# A nanobody against a Paenibacillus sporulation protein

The target is a sporulation protein from Paenibacillus psychroresistens, or possibly one domain of it.

Target sequence: MNVQQTVVPTLLPSISPSPTLTPSPAPDTSKVVMENEAFRIFEPAPNAEVGTTFTVKGQARVFEAAFSYSFEDGHKVLSEGNVKAAAGAPEWADFEYTVTYEKPSNPVGALIIFEKSAKDGASTNQLMIPLKFNPDIIEPLQ

The binder is a 114-residue nanobody with three binding loops, CDR1, CDR2 and CDR3. Its numbering is sequential along the chain and follows no antibody scheme.

Starting design: QVQLVESGGGLVQAEGSLRLSCLVSGDVISLSIIGWYRQAPGKQREFVARIFFDGYAGYADSVRGRFTISKDNSKKTLYLQMGSLQPEDTAVYYCRLLYYNTYWGQGTQVTVSS

Predicted complex (target, then binder):
Amino acid sequence: MNVQQTVVPTLLPSISPSPTLTPSPAPDTSKVVMENEAFRIFEPAPNAEVGTTFTVKGQARVFEAAFSYSFEDGHKVLSEGNVKAAAGAPEWADFEYTVTYEKPSNPVGALIIFEKSAKDGASTNQLMIPLKFNPDIIEPLQ
Amino acid sequence: QVQLVESGGGLVQAEGSLRLSCLVSGDVISLSIIGWYRQAPGKQREFVARIFFDGYAGYADSVRGRFTISKDNSKKTLYLQMGSLQPEDTAVYYCRLLYYNTYWGQGTQVTVSS
Repeated sequence: MNVQQTVVPTLLPSISPSPTLTPSPAPDTSKVVMENEAFRIFEPAPNAEVGTTFTVKGQARVFEAAFSYSFEDGHKVLSEGNVKAAAGAPEWADFEYTVTYEKPSNPVGALIIFEKSAKDGASTNQLMIPLKFNPDIIEPLQ
Repeated sequence: QVQLVESGGGLVQAEGSLRLSCLVSGDVISLSIIGWYRQAPGKQREFVARIFFDGYAGYADSVRGRFTISKDNSKKTLYLQMGSLQPEDTAVYYCRLLYYNTYWGQGTQVTVSS
């Protein structure tokens, strides 16, 4: 595992003071459950119980509209992949994708969403969403 | 806002031991993935050890068997017990908490003399 230095979460990006720019559509902040410099998450909410297939929705502001996720139960990676948002930085653009997994070995998992650095592949702007599994599908480690 | 404060660093002879502590502000340690990273002069920050929500510990190969990570949720404190220290373990050690976002402490210097 490479040592990662993530950008410290900052205040919501300021509304542009320039009157000459047409603002991008503002996000409906009433549905944002987590955010940082690169991501605004609409669902799933922290500690939600998730089925073996669940949707992740939000907005991203990332280089070339590309970002990654990892879903783990602390013992293993259950699912991972790369995602494309509707557009790349500097605009906030919608994304929606599905996570499918099997055989979690823990009652709680972590969905981690991040960018990969173009320089060295290091993970940046990481967000972690804790999620619960249906107890009936958990297969504890032997 | 979550704050992390490391302590316990210092100068120690090779084969010696140190115990690092990281005090976590707020009642969030039990809901987080928390661990230790280190950065030696001229090197990138590297993973040392972490604890998942349920207490399951993971270690970098270079420290497995020599270091023990633990936490005390009631004291809001993360620990790193470091044994069999070698000069290669010399670094600034950082506490890192992943609780929604990533938080870092200021670091504590560990220097292992030969």

The site centers on strands bearing the target's hydrophobic M34, V108, A110, I112, M128 and P130, bordered by polar residues such as E72, H75, N106 and Q126. All structures and binding effects here are computed, and none is an experimental result. Each step modifies the reference, meaning the best design up to that point.

## Where CDR2 and CDR3 meet the target

Step 1 replaces R with Y at position 50 in CDR2 and L with I at position 98 in CDR3. The variant is predicted to bind far worse and is dropped. In the reference, R50 forms a salt bridge with the target's E72, while L98 rests on its I112 and M128. Tyrosine lacks the charge and isoleucine branches closer to the backbone, so either could be responsible. No reliable pose emerges to tell them apart.

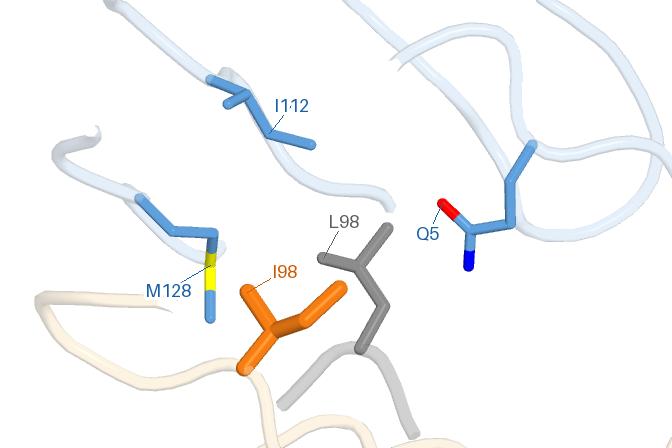
L to I at position 98, with the old side chain gray, the new one orange, and the target's Q5, I112 and M128 blue. Throughout, dashed lines are the polar contacts of just the one model drawn; some don't hold up in repeat predictions, and the text doesn't count them.

Step 2 tries D to Y at position 54 in CDR2 and Y to P at position 100 in CDR3. Predicted binding is again far worse. The binder's D54 hydrogen-bonds to the target's H75 and N106, and its Y100 touches M34, P46 and P130 while pairing backbones with M128. Proline has no backbone NH to donate, and tyrosine may crowd the polar contact at 54, but the variant's placement is too uncertain to confirm either idea.

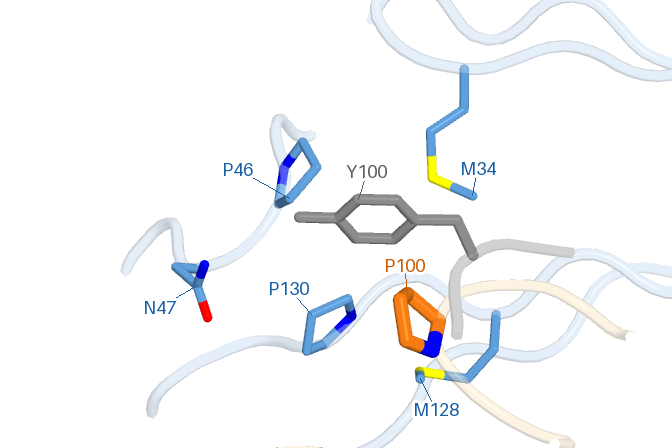
Y to P at position 100, overlaid on the earlier pose near the target's M34, P46, M128 and P130.

Step 3 changes N to R at position 101 in CDR3. This design is predicted to bind far better and becomes the reference. Asparagine only grazes the target's E35, N36, Q126 and L127, whereas the long, positive arginine forms a salt bridge with E37, a plausible source of the gain.

Other contacts adjust too. The binder's R50 gains a hydrogen bond to the target's G74 backbone, F52 meets V108, and Y56 meets G74. The binder's Y100 loses P46 and its backbone bond with M128, which the neighboring Y99 holds in the new reference.

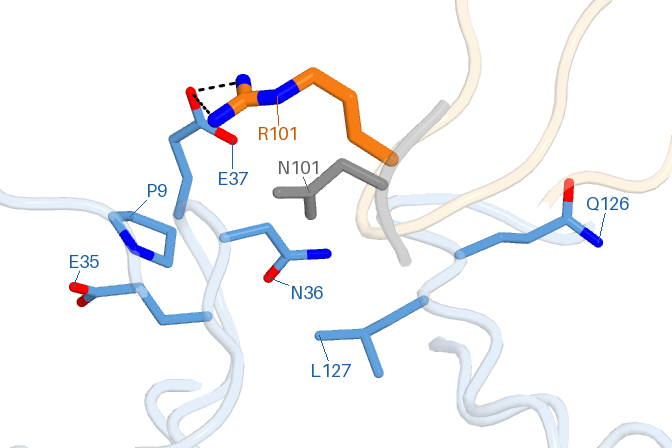
N to R at position 101, beside the target's E35, N36, E37, Q126 and L127.

## The hydrophobic strands and neighboring loops

Step 4 makes two CDR2 replacements, F to H at position 53 and Y to T at position 56. The pair is predicted to bind far worse. The binder's F53 covers the target's V108, A110, M128 and P130, and Y56 leans on G74 and H75. Histidine is more polar than this patch would seem to favor, and threonine may fall short of the loop. The model cannot settle on a pose.

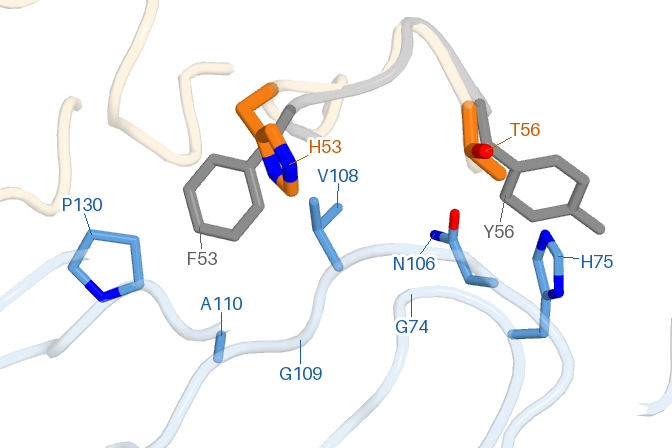
F to H at position 53 and Y to T at position 56, overlaid on the earlier pose near the target's G74, H75, V108 and P130.

In step 5, F to Y at position 53 accompanies L to F at position 98. The result is far worse predicted binding. Tyrosine brings a hydroxyl toward the nonpolar patch under F53, and phenylalanine puts a rigid ring where leucine fits against the target's I112, Q126 and M128. An unpartnered hydroxyl or crowding could explain this, though there is no dependable structure to inspect.

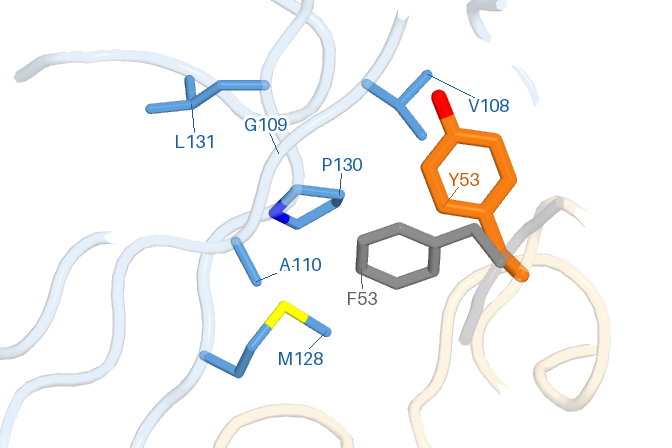
F to Y at position 53, overlaid on the earlier pose near the target's V108, A110, M128 and P130.

Step 6 combines Y to D at position 56 with Y to V at position 100, and is expected to bind far worse. The reference's Y56 lies against the target's G74 and H75, while Y100 touches M34 and makes a backbone hydrogen bond to N36. Aspartate might be repelled by the acidic E72 and D73 in the same stretch of target, and valine might alter the loop's shape. The variant's own contacts remain unresolved.

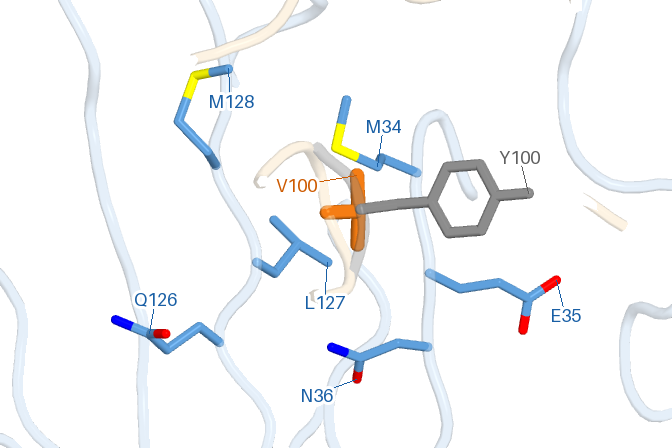
Y to V at position 100, overlaid on the earlier pose near the target's M34, E35, N36 and M128.

Step 7 changes only D to N at position 54. It is predicted to bind about as well as the reference, which stays in place. The aspartate's hydrogen bond to the target's N106 gives way to contact between asparagine and V108, and the binder's Y56 gains a hydrogen bond to H75. These exchanges appear to balance, suggesting that position 54 does not need a negative charge.

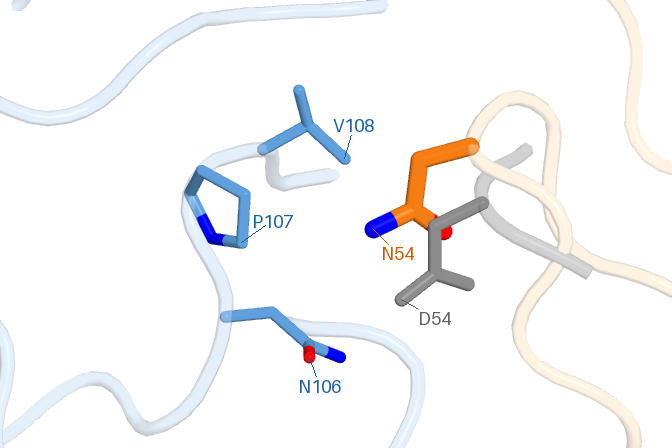
D to N at position 54, beside the target's N106, P107 and V108.

Step 8 pairs F to Y at position 53 with Y to T at position 56. Binding is predicted to be far worse, and no trustworthy pose results. As before, a hydroxyl is added near the target's hydrophobic strands and a ring is removed from G74 and H75. Both replacements have now appeared in two poor variants, but neither has been tried alone.

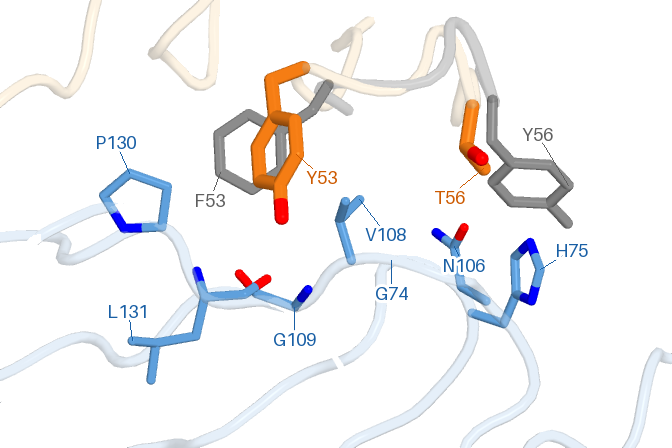
F to Y at position 53 and Y to T at position 56, overlaid on the earlier pose near the target's G74, H75, V108 and P130.

Step 9 introduces D to F at position 54 and Y to R at position 100, giving a design predicted to bind far worse. Phenylalanine cannot keep aspartate's hydrogen bond to the target's N106, and arginine places a charge where tyrosine meets the nonpolar M34. The pose is uncertain, but the result echoes step 2, which also put a ring at 54 while changing 100.

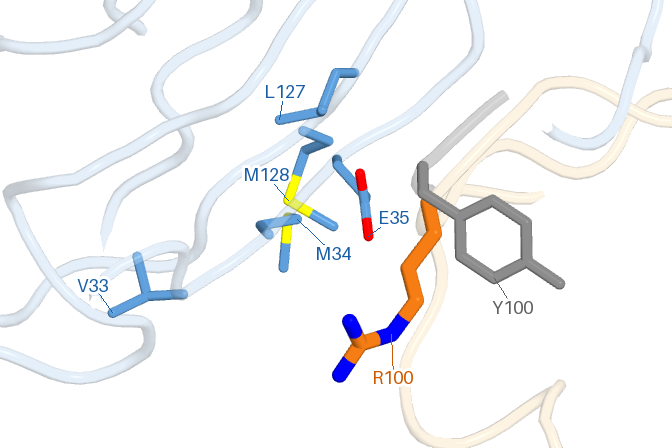
Y to R at position 100, near the target's V33, M34, E35 and M128.

Step 10 alters adjacent CDR3 residues, L to T at position 98 and Y to V at position 99. Here too the prediction is far worse binding. In the reference, L98 contacts the target's I112, Q126 and M128, while Y99 lies on M34 and pairs backbones with M128. The shorter side chains probably cover less hydrophobic surface, although the model offers no firm placement.

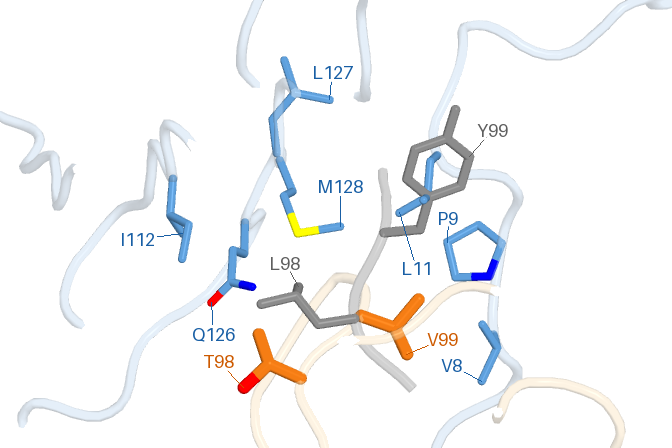
L to T at position 98 and Y to V at position 99, near the target's I112, Q126, L127 and M128.

Step 11 brings together F to W at position 53 and D to N at position 54. The design is predicted to bind better, and both replacements carry forward. Tryptophan keeps phenylalanine's contacts with the target's V108, A110, M128 and P130 and adds G109. Asparagine retains the hydrogen bond to N106 and also touches V108. Elsewhere, the binder's L31 reaches P130 and Y56 reaches N106, while F52 gives up V108 and G109.

Since asparagine alone makes little difference in step 7, the broader ring of tryptophan is the likelier source of the gain, though the two may cooperate.

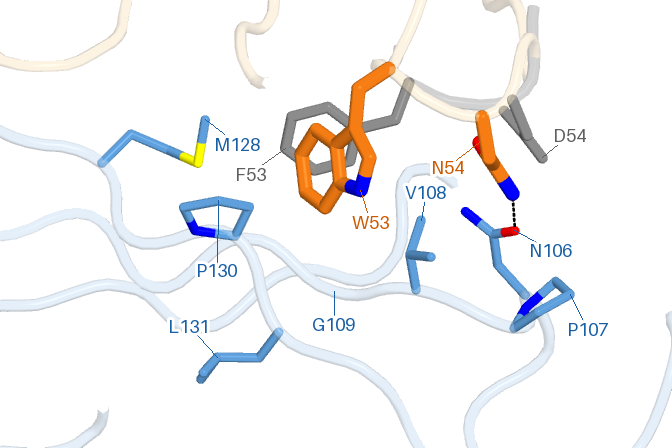
F to W at position 53 and D to N at position 54, beside the target's N106, V108, G109, M128 and P130.

## The rim and center, across all three loops

Step 12 replaces L with N at position 31 in CDR1 and Y with S at position 100. Predicted to bind better, this variant takes over as the reference. Position 31 trades nonpolar contact with the target's P130 for a hydrogen bond to N47, which suits an amide side chain. Serine keeps both the M34 contact and the backbone bond to N36, so position 100 apparently needs no ring. Neither replacement can be credited separately.

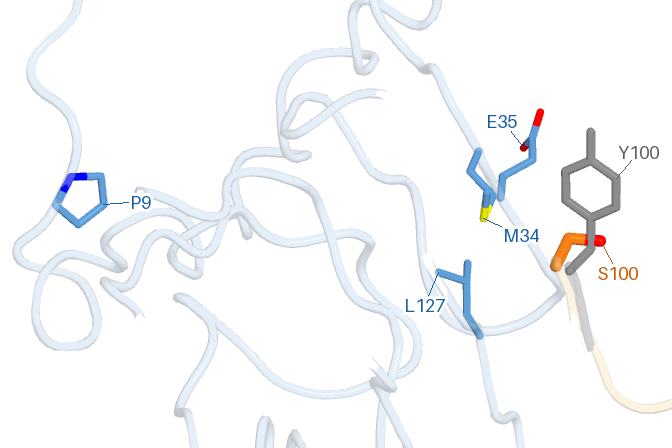
Y to S at position 100, near the target's M34, E35 and L127.

Step 13 tests Y to M at position 99 with R to Y at position 101. It is predicted to bind worse and is set aside. Methionine preserves the backbone bond with the target's M128 but loses tyrosine's contacts with M34 and P130. At 101, tyrosine rests against N36 and the E37 salt bridge disappears. The binder's S100 also leaves M34. Lost packing and lost charge pairing may both contribute.

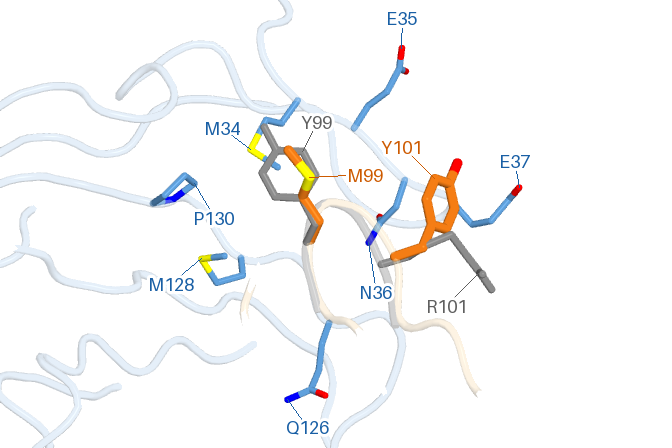
Y to M at position 99 and R to Y at position 101, near the target's M34, N36, E37, M128 and P130.

Step 14 makes W to L at position 53 and R to H at position 101, and predicted binding becomes far worse. Of tryptophan's broad footprint, leucine keeps only the target's V108. Histidine merely brushes E35 and forms no bridge to E37. The nanobody shifts, losing the hydrogen bonds from its N31, R50 and N54 to the target's N47, G74 and N106. Weakening two anchors at once may unsettle the contacts around them.

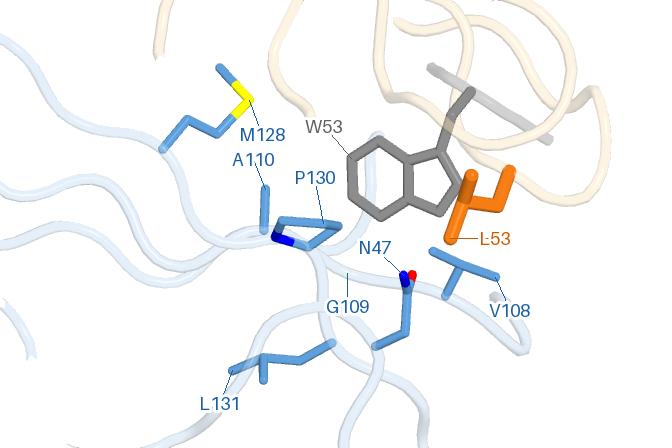
W to L at position 53, near the target's V108, G109, A110, M128 and P130.

Step 15 couples N to S at position 54 with L to K at position 98. The model expects it to bind far worse and finds no convincing pose. Serine may be too short to copy asparagine's contacts with the target's N106 and V108. Lysine brings a charge to leucine's largely hydrophobic seat among I112, Q126 and M128, where burying it would probably be costly.

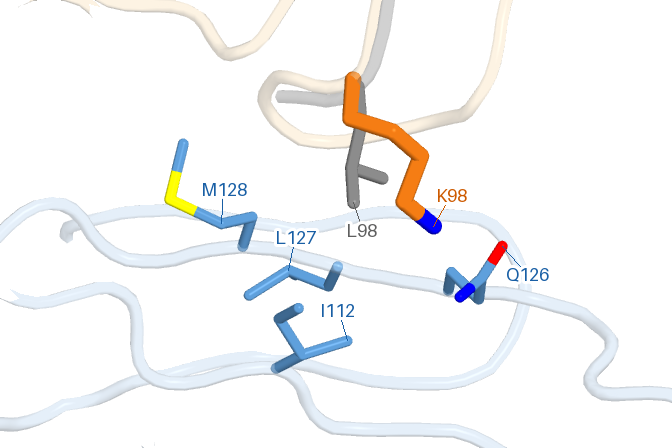
L to K at position 98, overlaid on the earlier pose near the target's I112, Q126 and M128.

Step 16 changes I to M at position 33 in CDR1 and R to M at position 101. The variant is predicted to bind worse and is not kept. Isoleucine sits against the target's M128, whereas methionine only skims I112 and M128. At 101, the uncharged methionine gives up the E37 salt bridge and hardly meets N36 and Q126. The binder's F52 regains V108 and G109, apparently without making up the loss.

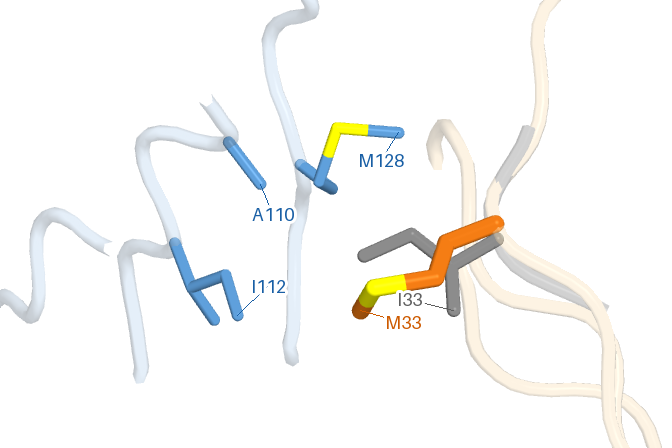
I to M at position 33, near the target's A110, I112 and M128.

## The whole interface

The best design comes from step 12 and is predicted to bind far better than the start, with a confidently modelled interface. Its changed residues are N31, W53, N54, S100 and R101.

Final design: QVQLVESGGGLVQAEGSLRLSCLVSGDVISNSIIGWYRQAPGKQREFVARIFWNGYAGYADSVRGRFTISKDNSKKTLYLQMGSLQPEDTAVYYCRLLYSRTYWGQGTQVTVSS

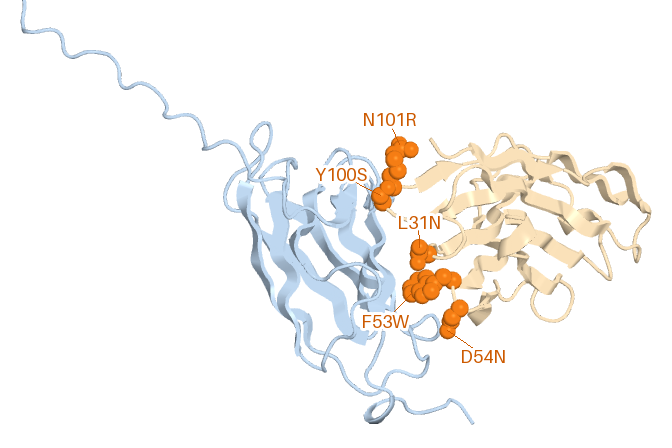
The final complex, with the target pale blue, the binder pale orange and side chains that differ from the start as orange spheres.

The predictions favor a hydrophobic center: a broad tryptophan at binder position 53 over the target's V108, G109, A110, M128 and P130, supported by I33, F52 and L98. The binder's Y99 covers M34 and P130 while bonding to the M128 backbone, and Y56 lies along the G74 and H75 loop.

Around that center they favor matched polar groups. Arginine at 101, facing the target's E37, has the clearest support because it is tested alone. The binder's N31 bonds to N47, N54 to N106, R50 to the G74 backbone, and R96 and T102 to Q126. A small serine suffices at 100.

The predictions argue against smaller or more polar residues at 53, rings at 54, short side chains at 56, replacing L98 or Y99, and losing the arginine at 50 or 101. These cautions come from paired replacements, so each is less certain than the poor outcome of its pair.